# Antibody variants against a Fusobacterium DUF3343 protein

The starting design was an antibody Fv modelled against a DUF3343 domain-containing protein from Fusobacterium.

Target: MVLEERFLVVSAESTHLVIKVEKTLQGENIECRIIPLPTEISANCGLAIKLDENYLEKVKEIIEKENLEVKISLVEKKGFKKNIINL

Starting design: VH: EVQLVQSGAEVKKPGSSVKVSCKASGYTFSNYFISWVRQAPGQGLEWMGEIIYFSGYAYYAQKFQGRVTITADESTSTAYMELSSLRSEDTAVYYCARDNSYSYDGFQYWGQGTLVTVSS VL: NFMLTQPHSVSESPGKTVTISCTRSSGSVGSYFVQWYQQRPGSAPTTVIYRNDQRPSGVPDRFSGSIDSSSNSASLTISGLKTEDEADYYCQSDDQDHLVAVFGGGTKLTVL

Predicted complex (target, then binder):
Amino acid sequence: MVLEERFLVVSAESTHLVIKVEKTLQGENIECRIIPLPTEISANCGLAIKLDENYLEKVKEIIEKENLEVKISLVEKKGFKKNIINL
Amino acid sequence: EVQLVQSGAEVKKPGSSVKVSCKASGYTFSNYFISWVRQAPGQGLEWMGEIIYFSGYAYYAQKFQGRVTITADESTSTAYMELSSLRSEDTAVYYCARDNSYSYDGFQYWGQGTLVTVSS
Amino acid sequence: NFMLTQPHSVSESPGKTVTISCTRSSGSVGSYFVQWYQQRPGSAPTTVIYRNDQRPSGVPDRFSGSIDSSSNSASLTISGLKTEDEADYYCQSDDQDHLVAVFGGGTKLTVL
């Protein structure tokens, strides 16, 4: 593996919830933005949130505190191939 | 120093296609998105589409869906925009612009623009 | 989607203050970041304000951005106007479904 990219994806079942989660994380000074949901991740909504993997523990804490119904995935990208790890 | 350097001006006939390149330097290409924005003479800025992840995910403004293809070659740090079925109203300056993949900073870095003239 | 509406032109004298408005047609302006670009003839746009009110390095502090929820608009304010500020100005924001960037129609600033 010569080149690799790793990031977190937070997904949810509705667009409203994805947007709410994005605003919640941004309010905690977590740099993030909405992207198209990676095709390898199953959800009823075509949107997800991308953020740096170093935020994993802080994101878990916020999700639990705010009782947000989301899934956190780690995306490992090697060229055009993606490996998804459910967290 | 971040730079986006685009291919040179093109003159095209109606019904043909054009493919404009945008070579990125000064940053890790795969960490950012590239948008394409055009500007017809005397007109405003018009967003066309964006390539995400530089490995094949692209999405487009509805107006251009079906005519535009945005691609990237990560090994050369180059994005491409191809517009097909050209018409005279496609005469414009075409810009590439860098978008932050982790935040909404807007388009902080722009290419120099590529004039595409569509005429008979 | 939504539209961003700007005045076609504004003018003001050197040393004075001008405000350029950018009104969002749907959705709350306060929920989505607004950027402002300056464009001189023959040049690519450059960012003067991002994320509503932030200045990139090198942009003078006489440029400022603000949001007004009551009018659902963003504003670019340029104080201490200089002749070099004469340019076209565009606002830009994203859709909350977000895979679409939207530009305002642009405002020509004349410094008389």

All structures and binding outcomes here were predicted by computation, and none was measured. Residues are numbered sequentially along each chain.

The Fv sat over the target strand running from Arg33 to Pro36. Heavy-chain Glu50 and Asp99 formed salt bridges with target Arg33, while heavy-chain Phe33 and Tyr104 lay against it. The backbone of CDR-H3 hydrogen-bonded to target Cys32 and Arg33. Light-chain Arg51 paired with target Glu31, and CDR-L3 covered a hydrophobic patch formed by target Ile34, Ile35, Pro36 and Leu47. Each mutant was made from the best design so far, the incumbent, and compared with it.

Mutant 1 combined heavy-chain p.Asp99Trp + light-chain p.His98Phe. Asp99 had paired with target Arg33, and His98 had rested on target Ile34. The mutant ranked far worse and could not be placed reliably on the target. Trading a salt bridge for a bulky ring is a plausible cause, although neither mutation was tested alone.

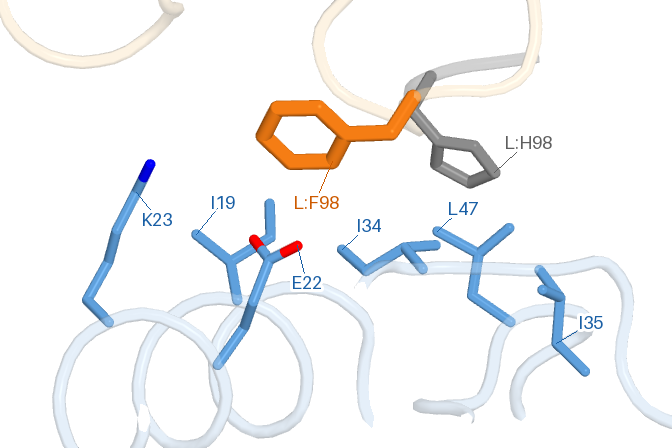
Light-chain p.His98Phe overlaid on the earlier pose near target Glu22 and Ile34, with the old side chain gray, the new one orange and target residues blue. In every panel, a dashed line is a polar contact in that particular model; the text follows the consensus of the predictions, so the two can differ.

Mutant 2 carried heavy-chain p.Tyr102Arg + light-chain p.Arg51Tyr + light-chain p.Gln96Phe. Tyr102 had nestled among target Glu31, Lys50, Leu51 and Asp52, Arg51 had paired with Glu31, and Gln96 had grazed target Ile19, Ile34 and Leu47. Predicted affinity was much lower, with no dependable binding geometry. Lost aromatic packing and a lost charge pair may both have contributed.

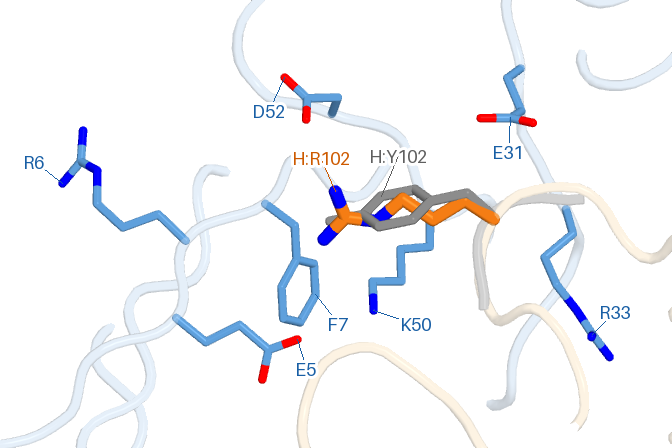
Heavy-chain p.Tyr102Arg overlaid on the earlier pose near target Glu31, Lys50 and Asp52.

Mutant 3 introduced heavy-chain p.Phe33Trp + p.Tyr102Glu. Phe33 had covered target Arg33 and Ile35, while Tyr102 had target Glu31 and Asp52 among its neighbors. The calculation strongly disfavored the pair and left its placement uncertain. Those acids could repel a glutamate, and tryptophan might crowd the strand.

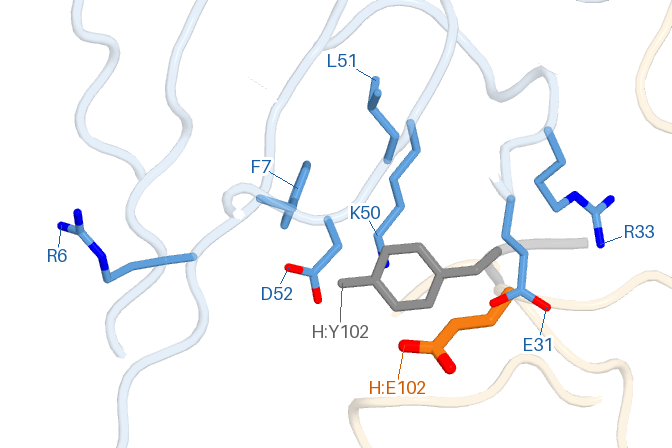
Heavy-chain p.Tyr102Glu overlaid on the earlier pose beside target Glu31, Leu51 and Asp52.

Mutant 4 made one CDR-L3 mutation, light-chain p.Asp97Phe, at a residue that had only brushed target Thr15 and Leu47. It ranked far worse, and no trustworthy complex emerged. The aspartate's faint contacts do not explain so large a drop.

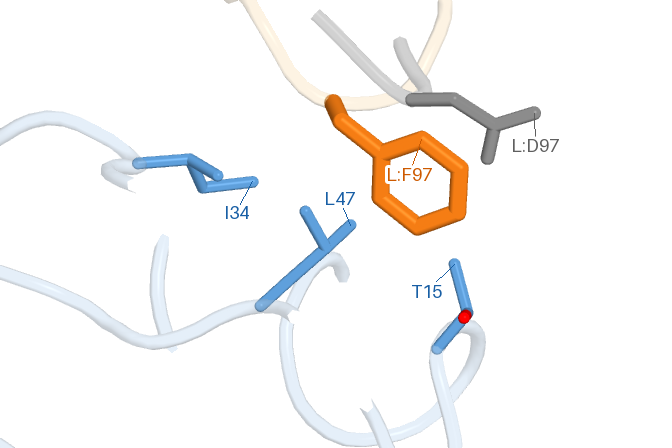
Light-chain p.Asp97Phe overlaid on the earlier pose near target Thr15, Ile34 and Leu47.

Mutant 5 paired heavy-chain p.Tyr53Pro + light-chain p.Asp97Phe. Tyr53, in CDR-H2, had just reached target Lys77, and Asp97 had skimmed target Thr15 and Leu47. The pair was expected to reduce affinity sharply, and its orientation was unresolved. Proline may distort a loop, but the light-chain mutation had already caused a large drop alone.

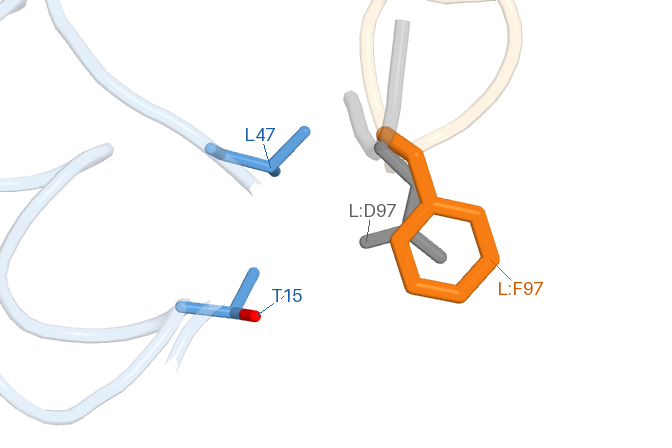
Light-chain p.Asp97Phe overlaid on the earlier pose beside target Thr15 and Leu47.

Mutant 6 altered CDR-H2 with heavy-chain p.Ile52Val + p.Tyr57Gly. Ile52 had leaned on target Pro36, and Tyr57 had lightly touched target Thr39. Predicted affinity was far lower, and the model settled on no clear arrangement. Shrinking both side chains may have uncovered the proline, and glycine could have loosened the loop.

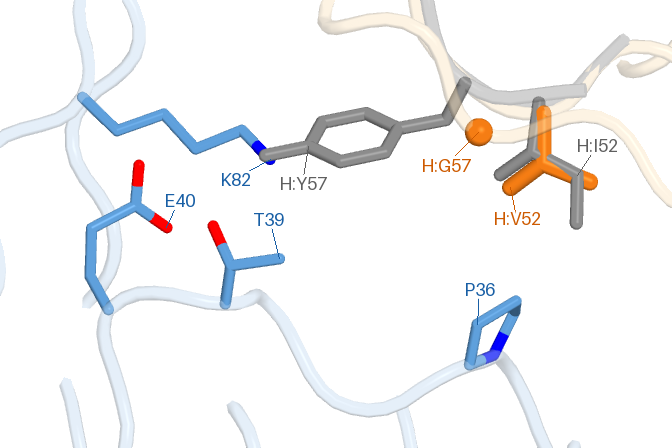
Heavy-chain p.Ile52Val + p.Tyr57Gly overlaid on the earlier pose near target Pro36 and Thr39.

Mutant 7 carried heavy-chain p.Gly56Val + p.Tyr57Gln. Gly56 had made no consistent target contact, and Tyr57 only a marginal one with target Thr39. It ranked much worse, with no credible fit to inspect. The loop may need glycine's backbone freedom, a ring at position 57, or both.

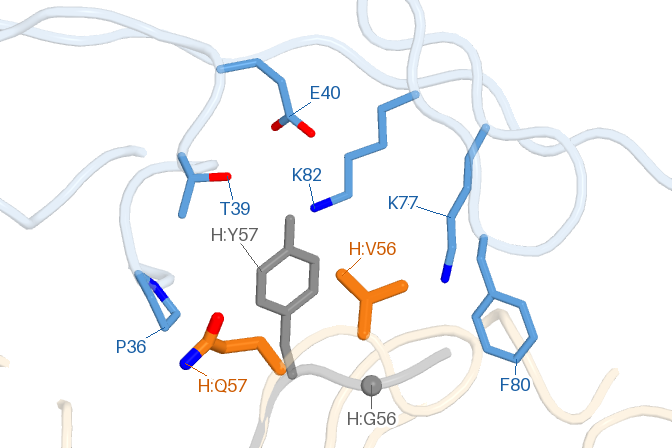
Heavy-chain p.Gly56Val + p.Tyr57Gln overlaid on the earlier pose near target Pro36, Thr39 and Lys82.

Mutant 8 tested heavy-chain p.Ile52Met, replacing the isoleucine that sat against target Pro36. The calculation heavily disfavored it and could not position it with confidence. Methionine is also hydrophobic, so isoleucine's branched shape probably mattered.

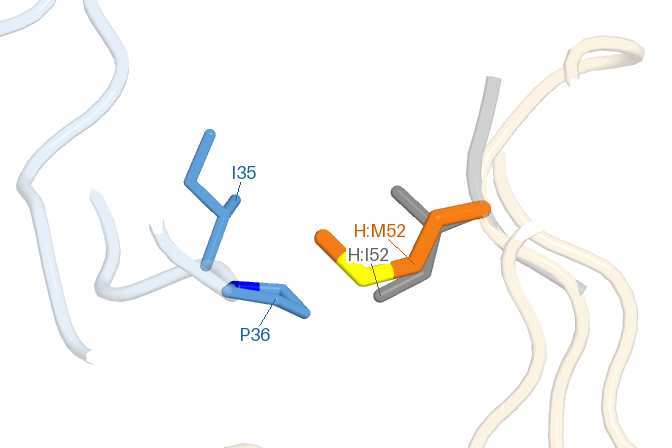
Heavy-chain p.Ile52Met overlaid on the earlier pose beside target Ile35 and Pro36.

Mutant 9 placed heavy-chain p.Ser30Tyr in CDR-H1, where the serine had made glancing contact with target Glu5. Predicted affinity fell steeply, and the binding mode became uncertain. The ring may have been too large, though the contacts offer little evidence.

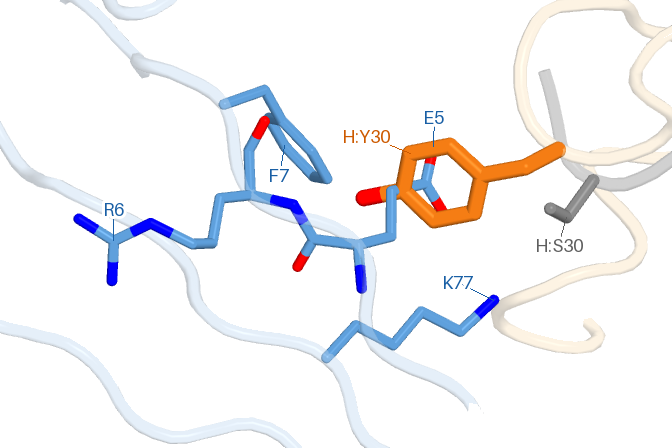
Heavy-chain p.Ser30Tyr overlaid on the earlier pose near target Glu5 and Lys77.

Mutant 10 combined heavy-chain p.Tyr53Leu + p.Ser55Phe + p.Tyr57Phe. The tyrosines had grazed target Lys77 and Thr39 respectively, and Ser55 had no regular partner. It ranked far better and became the incumbent. Phe55 lay against target Phe7, Leu37, Pro38 and Ile41, Phe57 met target Pro36, and Leu53 made no lasting contact. Heavy-chain Ser30 gained a hydrogen bond to target Glu5, as did the heavy-chain Phe54 backbone to target Lys82, while light-chain Leu99 left target Ile35. Burial of hydrophobic surface by Phe55 is an attractive explanation, but the three mutations were not separated.

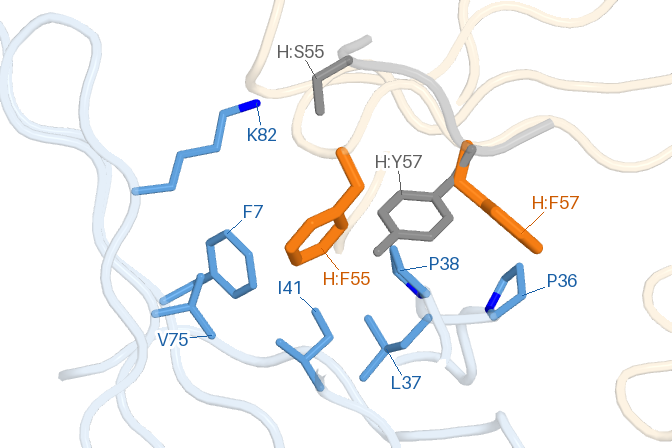
Heavy-chain p.Ser55Phe + p.Tyr57Phe near target Phe7, Pro36, Leu37 and Ile41, with the old binder overlaid on the new pose.

Mutant 11 introduced heavy-chain p.Ser30Asn + p.Glu50Asp. Ser30 had hydrogen-bonded to target Glu5, and Glu50 had formed a salt bridge with target Arg33. The pair was expected to reduce affinity greatly. Asn30 kept the hydrogen bond and packed against Glu5, but Asp50 lost the bridge. Heavy-chain Tyr59 also came off target Pro36, and light-chain Arg51 and Gln96 off target Glu31 and Ile34. Aspartate was probably too short, despite its matching charge.

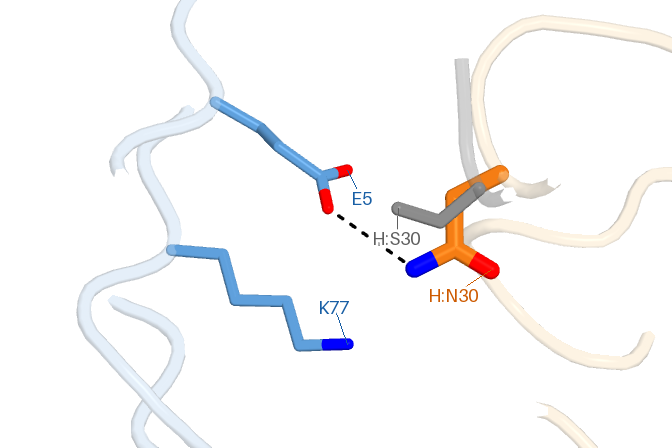
Heavy-chain p.Ser30Asn with target Glu5 and Lys77.

Mutant 12 changed CDR-H3 with heavy-chain p.Ser101Val. The serine had both touched and hydrogen-bonded to target Lys50. Predicted affinity was much lower. Valine still touched the lysine but could not form the bond, suggesting that the small hydroxyl group mattered.

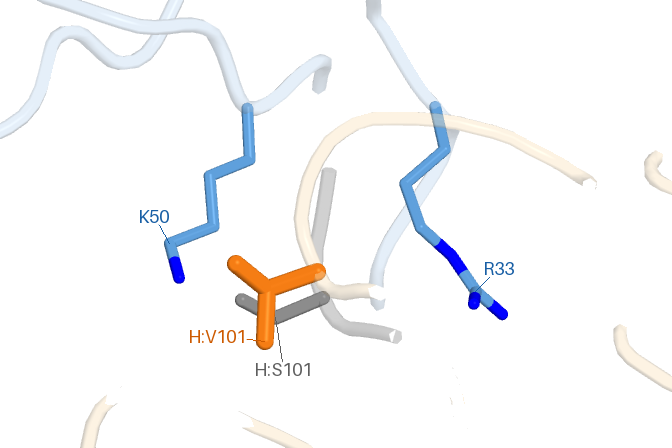
Heavy-chain p.Ser101Val with target Arg33 and Lys50.

Mutant 13, heavy-chain p.Ser101Glu, replaced the same partner of target Lys50. It was strongly disfavored by the calculation and yielded no reliable structure. Glutamate can pair with lysine in principle, but it may have been too long for this spot.

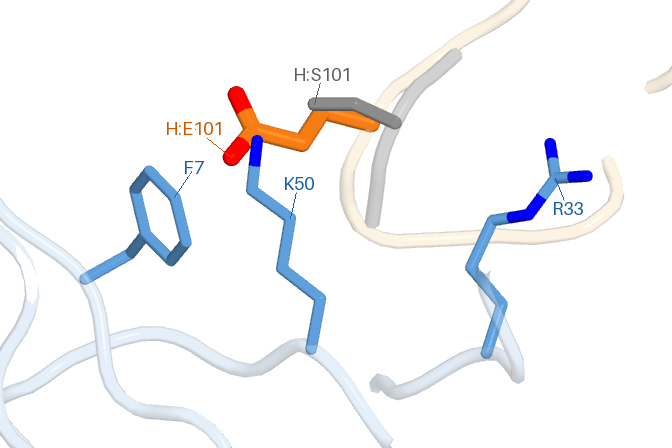
Heavy-chain p.Ser101Glu overlaid on the earlier pose near target Phe7, Arg33 and Lys50.

Mutant 14 carried light-chain p.Gln96His, at a residue that rested on target Ile34 in the incumbent. Predicted affinity was higher, and the mutation was carried forward. Histidine kept that contact and added a hydrogen bond to Glu22 on a target helix. Gaining a polar partner while preserving the packing likely explains the result.

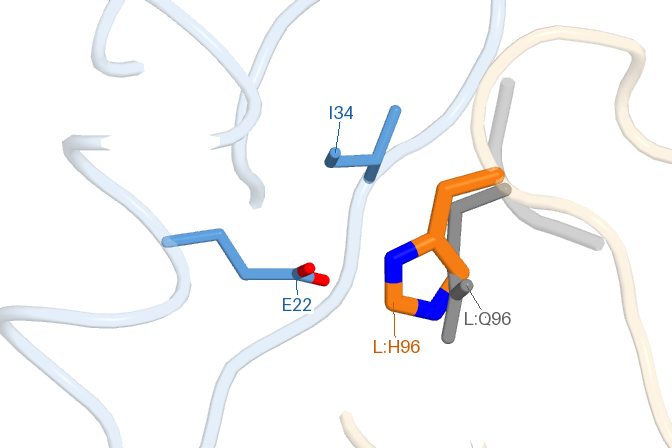
Light-chain p.Gln96His with target Glu22 and Ile34.

Mutant 15 combined heavy-chain p.Phe33Tyr + p.Ser103Ala. Phe33 had lain across target Arg33 and Ile35, and Ser103 against target Glu31. It ranked far worse. Ala103 still touched Glu31, whereas Tyr33 kept only Ile35. The added hydroxyl may have shifted the ring off the arginine, though a cost from losing the serine cannot be excluded.

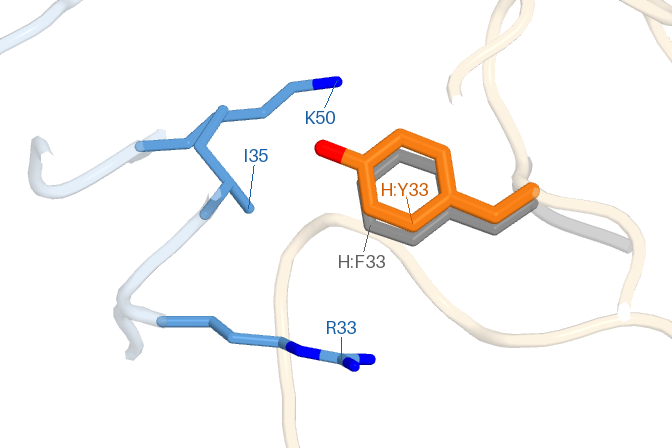
Heavy-chain p.Phe33Tyr with target Arg33, Ile35 and Lys50.

Mutant 16, heavy-chain p.Phe57Tyr, put the starting residue back where phenylalanine had covered target Pro36. Predicted affinity was essentially unchanged, so the incumbent stayed. Tyrosine covered the proline too, and heavy-chain Asn31 picked up contact with target Glu5. Either ring seemed adequate, which suggests that mutant 10 owed more to its other mutations.

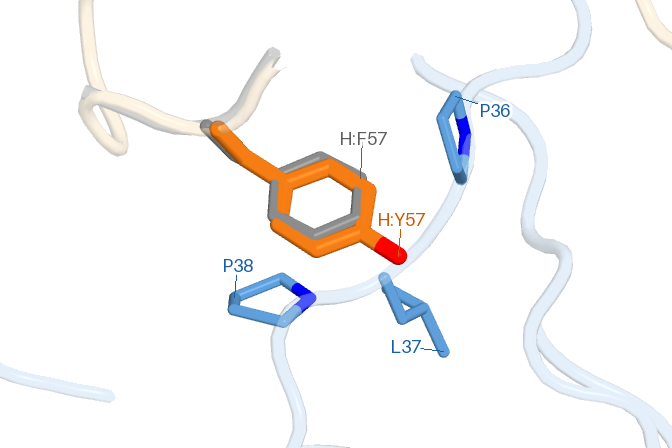
Heavy-chain p.Phe57Tyr with target Pro36, Leu37 and Pro38.

Mutant 17 joined light-chain p.Asp97Phe + p.His98Asn. Asp97 had skimmed target Thr15, Ile19 and Leu47, and His98 no longer had a stable target contact. The calculation favored the pair, making this the incumbent. Phe97 settled against Thr15 and Ile19 on the target helix, Asn98 found no consistent partner, and heavy-chain Ser30 lost its hydrogen bond to target Glu5. The new nonpolar packing plausibly helped. Yet Phe97 had ranked far worse in mutants 4 and 5, so any benefit apparently depended on Asn98, the intervening mutations, or both.

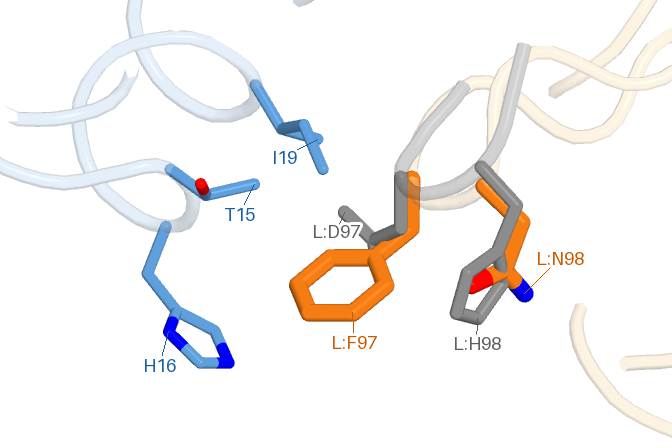
Light-chain p.Asp97Phe + p.His98Asn with target Thr15, His16 and Ile19.

The best design overall was mutant 17, which ranked far better than the start and had a confidently predicted interface. It carried heavy-chain p.Tyr53Leu + p.Ser55Phe + p.Tyr57Phe and light-chain p.Gln96His + p.Asp97Phe + p.His98Asn.

Final design: VH: EVQLVQSGAEVKKPGSSVKVSCKASGYTFSNYFISWVRQAPGQGLEWMGEIILFFGFAYYAQKFQGRVTITADESTSTAYMELSSLRSEDTAVYYCARDNSYSYDGFQYWGQGTLVTVSS VL: NFMLTQPHSVSESPGKTVTISCTRSSGSVGSYFVQWYQQRPGSAPTTVIYRNDQRPSGVPDRFSGSIDSSSNSASLTISGLKTEDEADYYCQSDDHFNLVAVFGGGTKLTVL

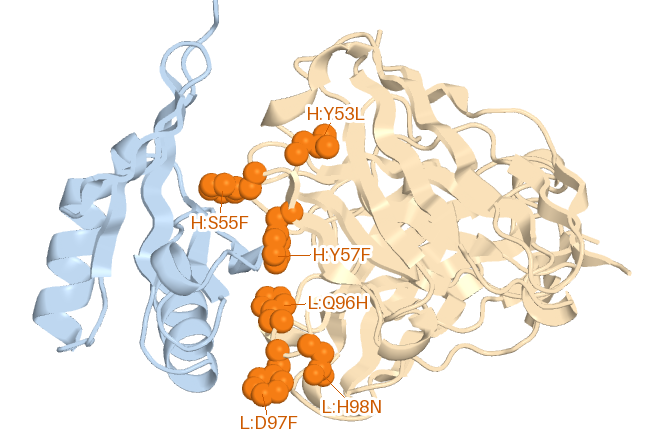
The whole final complex, with the target pale blue, the binder pale orange and side chains that differ from the start as orange spheres.

For this target, the predictions favor a closely fitted polar center. Target Arg33 is best served by heavy-chain Glu50 and Asp99, with the rings of heavy-chain Phe33 and Tyr104 alongside. Target Lys50 prefers a small hydrogen-bonding partner, serine, at heavy-chain 101. The best designs also retained heavy-chain Tyr102 and light-chain Arg51 beside target Glu31.

Around that center, the predictions favor covering hydrophobic surface. In the heavy chain, that means phenylalanines at 54 and 55 over target Phe7 and its neighbors, with isoleucine at 52 and phenylalanine or tyrosine at 57 against target Pro36. In the light chain, it means Leu99 on target Pro36 and Leu47 and, in the final sequence context, Phe97 on target Thr15 and Ile19, next to a His96 that hydrogen-bonds to target Glu22.

The calculations argue against mutation sets that break the salt bridges or remove the rings at heavy-chain 57 and 102, and against tyrosine at heavy-chain 30. Even modest swaps, such as methionine at heavy-chain 52 or valine at heavy-chain 101, ranked far worse, so shape and hydrogen bonding deserve as much care as charge and hydrophobicity.